The target is ribosome maturation factor RimM.

Target sequence: MSESERVRVGRITAAHGVRGEVKIRCFTEVPEDVGGYGPLQDADGHSFTFSALRPAKGPAVIARIEGVHDRNTAEALVGRDLFIPRDRLPPPEEDEWYYSDLIGLVAVNPDGDRLGHVIAVHDFGAGDLIEIAPPSGKPFMVPFTEQCVPDIKLADGTITVIPLRDADEL

Starting minibinder: PRHYRRQRFKVRRVRFEEGGGGNTDEEIEWIENTIRKFREQAEDEEDEEESERLFRLLLELLMRLIRKRLREAEDQ

Here is the predicted structure of the unmutated complex.
């Protein structure tokens, strides 16, 4: 497989009920999409196939995993992250990026100086911000706008940002 | 339909947001709205430490914008 990376699409957060269902916190744009990728894997490569899935409150679903029929078995799964190979994600549209593709990019200023690397992308309800960890010091945030992020070069592993910093820190 | 989710890793897509007019007052308003929405959604969050960390990062961004605006006012 040319794509060796896996993408975390969910986490089992709780057993649900007494018949072996689990609650899954979803990291997909549509929570139910976790049921549409085929089998998921935990960090160790154990496969999970859903036999039923329904929406839950928030970014979550309630799912039945094949072979899991009681609460004790479901509880043993709590805390597991669930992954798919990256190539099962639909290709993004123009001017669109997956969060997973932005995380890890080297952040540079327009002059090419390294500022750090992207450690997170956040949606706080008014728009997205990226969080950058410098080589030393505290992380900082940059609004994800054309103005503050003039260039993204995935093939080079870089993102150009214009951070707002005090002059005495530069 | 968009709202803050306290998730460390998201399988989501992002597009550039239409920014304000680029002036500092509009940037401040944007960040103030962002903080307000974050606080509304984070009040019952199970990861209180991460919520506080993110709030501090947002507040730091707002403070830098305010200092920038004050410097602009001094130059008028």
């Amino acid at each position: 497989m040319s794509e060796s990376e896996r993408v975390r699409v969910g986490r089992i957060t709780a057993a649900h009920g007494v018949r072996g269902e689990v609650k899954i916190r979803c990291f997909t744009e549509v929570p139910e999409d976790v049921g549409g990728y085929g089998p998921l894997q935990d960090a160790d490569g154990h496969s999970f196939t859903f036999s039923a899935l329904r929406p839950a409150k928030g970014p979550a679903v309630i799912a039945r995993i094949e072979g899991v029929h009681d609460r004790n078995t479901a509880e043993a799964l709590v805390g597991r992250d669930l992954f798919i190979p990256r190539d099962r994600l639909p290709p993004p549209e123009e001017d669109e990026w997956y969060y997973s593709d932005l995380i890890g990019l080297v952040a540079v200023n327009p002059d090419g100086d390294r500022l750090g690397h992207v450690i997170a992308v956040h949606d706080f309800g008014a728009g997205d911000l990226i969080e950058i960890a410098p080589p030393s010091g505290k992380p900082f945030m940059v609004p994800f706008t054309e103005q503050c992020v003039p260039d993204i070069k995935l093939a080079d592993g870089t993102i150009t940002v214009i951070p707002l910093r005090d002059a005495d820190e530069l | 339909p968009r709202h803050y989710r306290r998730q460390r890793f998201k399988v989501r897509r992002v597009r550039f947001e239409e920014g304000g007019g680029g002036n500092t007052d509009e940037e401040i308003e944007w960040i103030e709205n962002t903080i307000r929405k974050f606080r509304e959604q984070a009040e019952d969050e199970e990861d209180e430490e991460e919520s506080e960390r993110l709030f501090r990062l947002l507040l730091e961004l707002l403070m830098r914008l305010i200092r920038k605006r004050l410097r602009e006012a001094e130059d008028q």

All structures and binding effects here are model predictions, and experiments might show something different.

## Step 1: K10Q, R13M, F16Y

Problem: In the binder's long loop, K10 rests on target Y99, R13 meets target W97 and forms a salt bridge with E96, and F16 touches target E146. What do K10Q, R13M and F16Y do?

Solution: Predicted binding is about the same, so the starting design stays. Q10 and M13 only graze the target and the salt bridge goes, while Y16 adds contact with target D95, perhaps offsetting the losses.

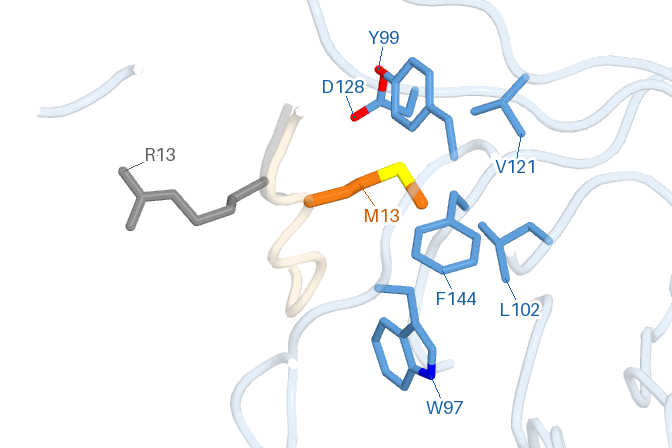
R13M near target W97, Y99 and F144, with the old side chain gray, the new one orange and target residues blue. Here and below, any dashes link polar atoms that lie close in one sampled model; a bond that most other predictions lack is treated as absent in the text.

## Step 2: R6Y, F38Y, Q41I

Problem: Binder loop residue R6 has no steady partner. On helix 1, F38 lies against target F124 and Q41 brushes it. How do R6Y, F38Y and Q41I fare?

Solution: They are predicted to diminish binding and are dropped. Y38 hydrogen-bonds to the backbone of target G127, but the binder shifts, separating its W30 from target A126 and L129, and its T34 from target F124. Accommodating the new hydroxyl may disturb the helix's packing.

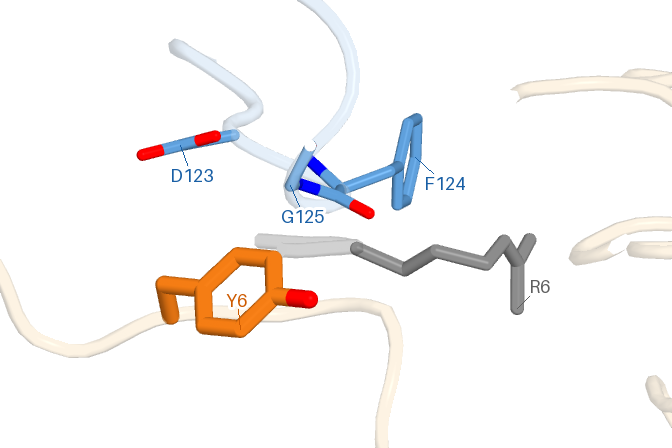
R6Y beside target D123, F124 and G125.

## Step 3: G22T, R64W

Problem: The binder's loop residue G22 skims target Q147, and R64 on helix 2 leans on target L164. What follows from G22T and R64W?

Solution: The variant is a poorer predicted binder and is set aside. It has no reliable modelled pose, so contacts cannot explain why.

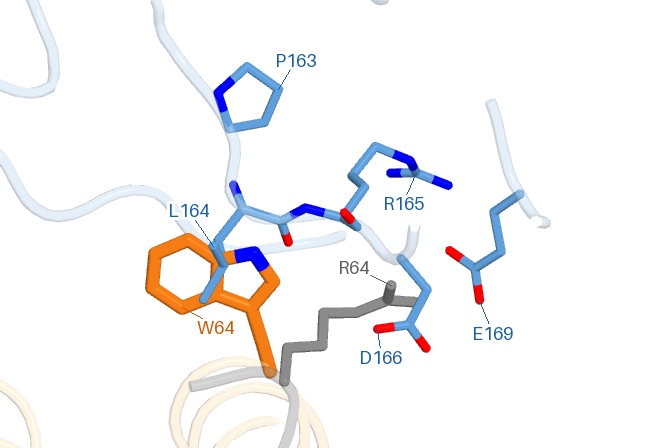
R64W near target L164, R165 and D166.

## Step 4: R5E, N23R

Problem: Neither R5 in the binder's loop nor N23 on helix 1 touches the target consistently. Do R5E and N23R matter?

Solution: They are predicted to boost binding, making this the best design so far. E5 has no steady partner, but R23 reaches target Q147. The loop also gains a backbone hydrogen bond from F9 to target Y99 and a salt bridge from R12 to target E93. A better-seated loop may explain the gain, though neither mutation is tested alone.

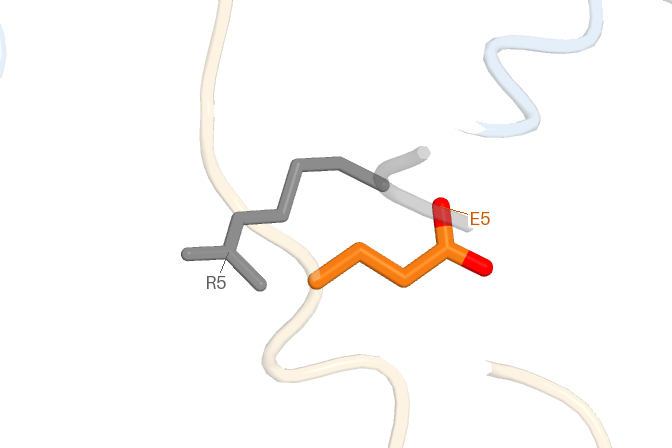
R5E, with no target residue close enough to draw.

## Step 5: F16S, F38L

Problem: The binder's F16 now sits on target T145, and its F38 on target F124. What happens when F16S and F38L replace both rings?

Solution: The predicted effect is strongly negative, and both phenylalanines stay. The variant cannot be placed with confidence. Lost packing is a plausible cause, since both replacements are smaller.

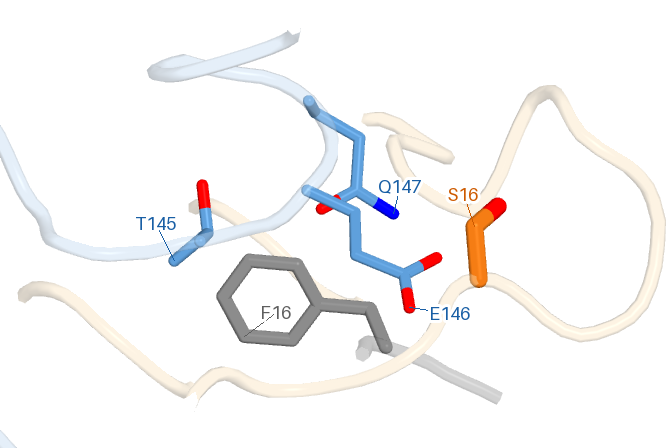
F16S beside target T145, E146 and Q147.

## Step 6: L61I, R64Y, L65F

Problem: On binder helix 2, L61, R64 and L65 surround target L164. L61 also meets target P143, while R64 hydrogen-bonds to the L164 backbone and pairs with target E169. What do L61I, R64Y and L65F bring?

Solution: This is expected to be a stronger binder, and all three carry forward. I61 adds target M141, Y64 lies against target L164 and R165, and F65 stays on L164. Fuller packing on this largely nonpolar patch may outweigh the arginine's lost polar bonds.

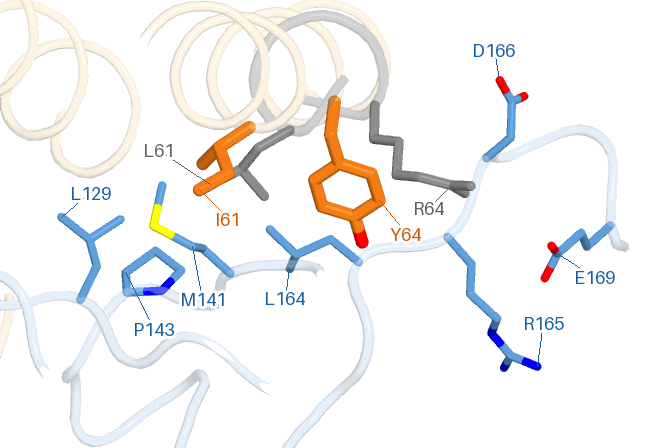
L61I and R64Y with target M141, P143, L164 and R165.

## Step 7: Q7L, V14I, I61L

Problem: In the binder's loop, Q7 touches target F27, and V14 meets target T145 while making backbone hydrogen bonds with F144 and E146. Binder I61 contacts target M141, P143 and L164. How about Q7L, V14I and I61L?

Solution: The result is a much poorer predicted binder and is discarded. With no trustworthy pose, it is unclear which mutation is responsible.

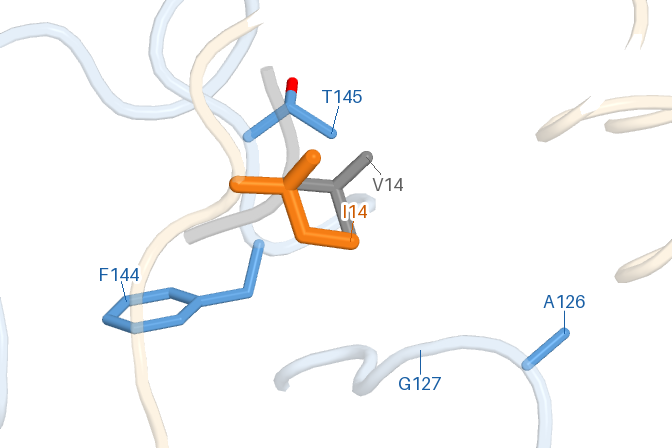
V14I near target G127, F144 and T145.

## Step 8: R23H, Y64F

Problem: Binder R23 hydrogen-bonds to target Q147, and binder Y64 lies along target L164 and R165. What is the effect of R23H with Y64F?

Solution: The pair is predicted to diminish binding sharply and is not kept. H23 loses target Q147, probably because it is shorter. F64 still touches target L164, but the binder shifts, parting its I61 from target P143 and its F65 from L164. Either mutation could drive that movement.

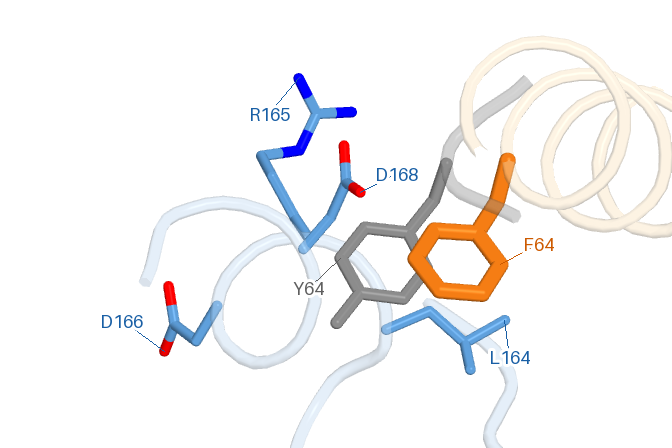
Y64F beside target L164, R165 and D166.

## Step 9: F9P, W30M

Problem: The binder's loop residue F9 nestles among target V7, V9, F27, T28, L89 and Y98, with a backbone bond to Y99. On helix 1, W30 covers target G127, L129 and P143. Where do F9P and W30M lead?

Solution: A far weaker binder is expected, so neither is adopted. No dependable pose emerges, but proline cannot donate a backbone hydrogen bond and methionine lacks tryptophan's broad face, so both may contribute.

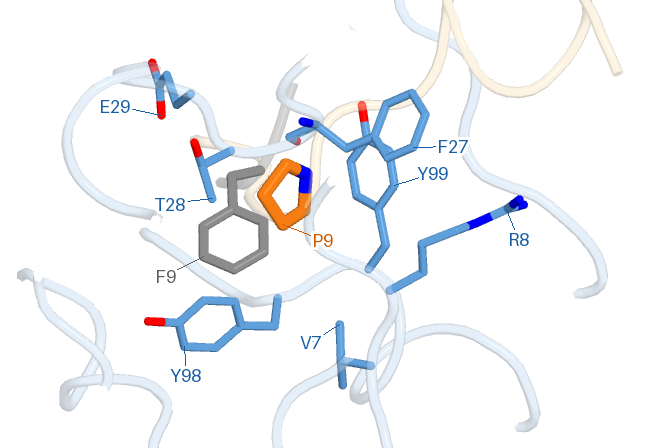
F9P among target F27, T28, Y98 and Y99.

## Step 10: R8F, R12L, R71Y

Problem: In the binder's loop, R8 grazes target F27, Y99 and D123, while R12 bonds to the backbone of target E94 and pairs with E96. R71 on helix 2 skims target D166 and A167. What do R8F, R12L and R71Y do?

Solution: Their predicted effect is strongly negative, and the arginines remain. The pose is uncertain, though removing positive charges near acidic target residues could be costly.

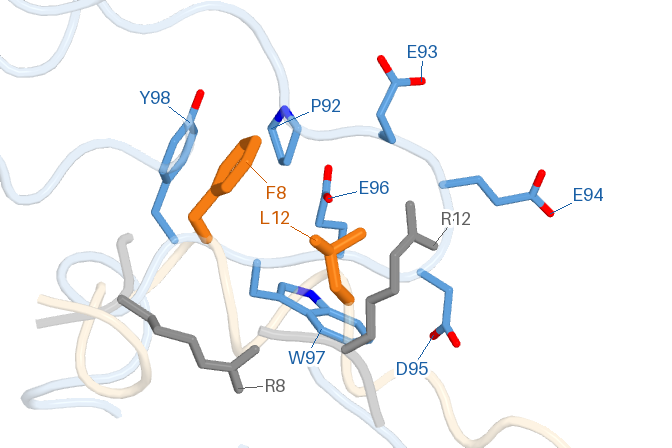
R8F and R12L with target E94, E96 and Y98.

## Step 11: F9R, F16M, R67E

Problem: Binder F9 occupies the patch around target F27 and Y98, F16 touches target T145, and R67 on helix 2 brushes target D166. How do F9R, F16M and R67E fare?

Solution: They give a much poorer predicted binder with no convincing pose, and are dropped. Possible causes include putting a charge into a largely nonpolar patch and placing a glutamate near target D166.

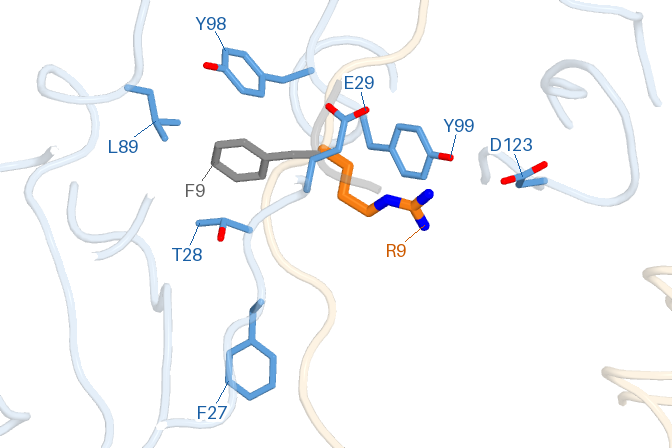
F9R near target F27, L89 and Y98.

## Step 12: R6N, F9N

Problem: Binder R6 lightly touches target D123, while F9 has its ring packing and backbone bond to target Y99. What changes with R6N and F9N?

Solution: Predicted binding is essentially unchanged, and the best design so far stands. N6 grazes target F27. N9 packs less widely, against target T28 and Y98, but makes backbone bonds with both F27 and Y99. Backbone pairing may therefore matter more here than the ring.

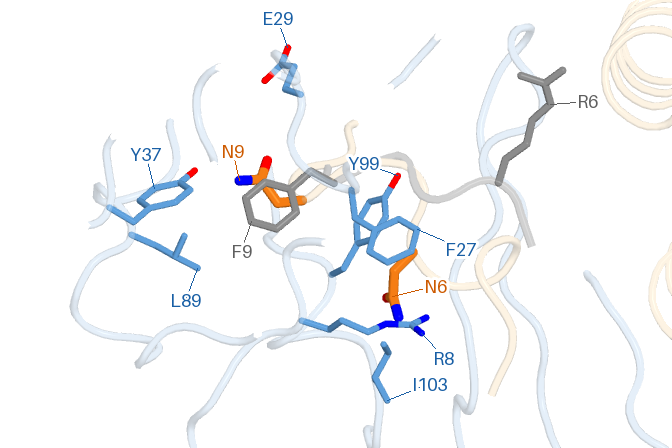
F9N and R6N with target F27, L89 and Y99.

## Step 13: K10I, V14I

Problem: Binder K10 lies along target E96, W97 and Y98, forming a salt bridge with E96. Binder V14 touches target T145 and pairs with the F144 and E146 backbones. What comes of K10I and V14I?

Solution: They are predicted to boost binding, and both are kept. I10 retains target E96 and Y98 without the salt bridge. I14 loses the bond to target E146 but adds packing on G127 and F144. Isoleucine favors extended backbones, which may suit this strand-like stretch. V14I also appeared in step 7, suggesting that the loss there depended on its companions.

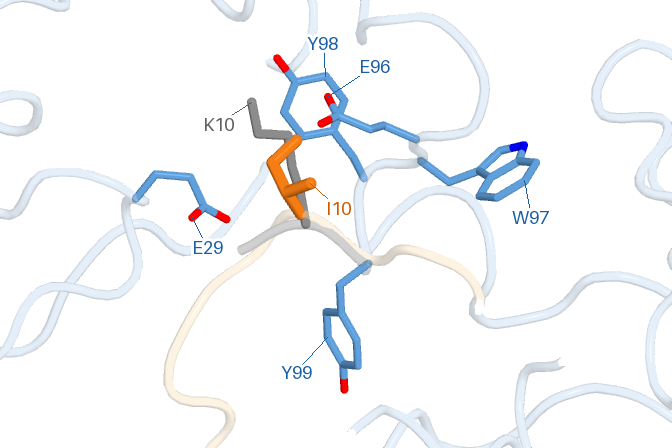
K10I beside target E96, W97 and Y98.

## Step 14: T34S, Y64R

Problem: T34 on binder helix 1 presses against target F124, and Y64 against target L164. What happens with T34S and Y64R?

Solution: The variant is expected to be a far weaker binder and is set aside. S34 only skims target F124 and A126, R64 still meets target L164, and binder I14 loses its packing on target G127 and F144. Losing threonine's methyl group, tyrosine's ring or both may loosen the fit.

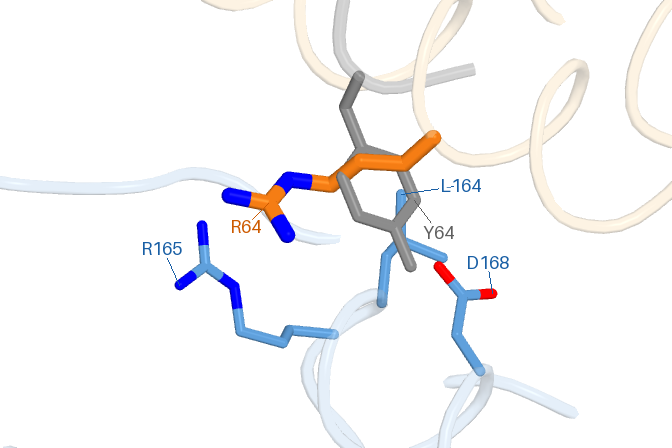
Y64R near target L164, R165 and D168.

## Step 15: F9P, W30M, I61L

Problem: Binder F9 now makes backbone bonds with target F27 and Y99. Binder W30 bonds to the backbone of target A126 and covers L129 and P143, while I61 meets target M141 and L164. What do F9P, W30M and I61L do together?

Solution: The predicted effect is strongly negative, and none is kept. P9 touches target T28 and Y98 but loses the backbone bonds, M30 gives up target A126 and L129, and L61 trades target L164 for P143. This echoes step 9, suggesting that F9P, W30M or both are costly.

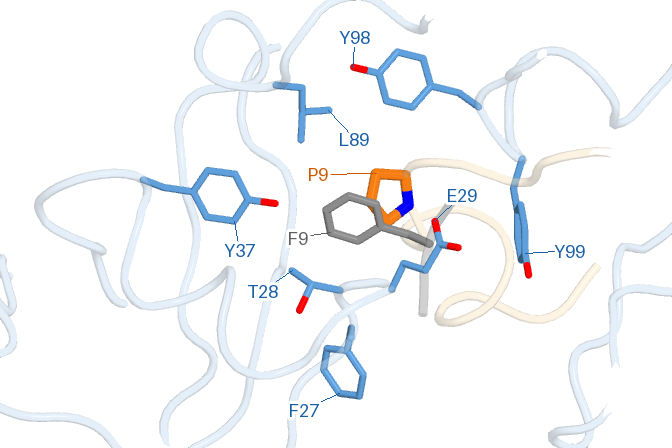
F9P with target F27, T28, Y98 and Y99.

## The resulting design

The best design overall comes from step 13. It carries R5E, K10I, V14I, N23R, L61I, R64Y and L65F, and is a far better predicted binder than the start, with a confidently modelled interface.

Final sequence: PRHYERQRFIVRRIRFEEGGGGRTDEEIEWIENTIRKFREQAEDEEDEEESERLFRLLLEILMYFIRKRLREAEDQ

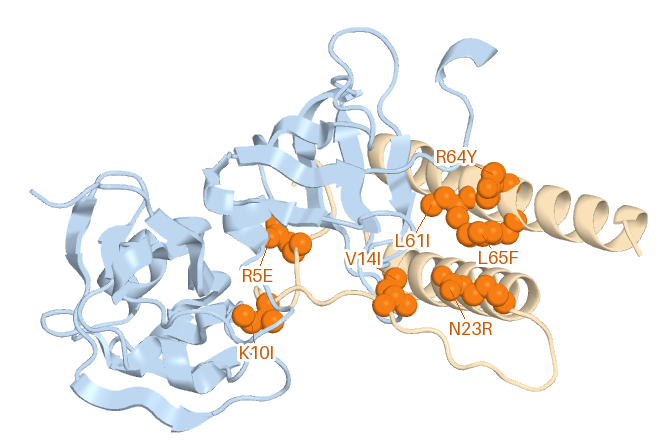
The final complex, with the target pale blue, the binder pale orange and mutated side chains as orange spheres.

## What RimM wants from a binder

The predictions favor an extended loop that pairs with the target's backbone: binder position 9 with target F27 and Y99, 11 with W97, and 14 with F144. Phenylalanine or asparagine can serve at 9, and isoleucines at 10 and 14 do well together. Arginine suits binder position 12, beside target E96, and position 23, where it reaches target Q147.

On the helices, they favor nonpolar packing: binder W30 over target A126, L129 and P143; binder T34, F38, L54 and L58 around target F124; and binder I61 with aromatic Y64 and F65 around target L164.

Predicted binding falls in variants with proline or arginine at 9, smaller side chains at 30, 34 or 38, tyrosine at 38, a return to leucine at 61, or replacements for R12, R23 or Y64. Each of these came with other mutations, so they are reasons for caution rather than isolated effects.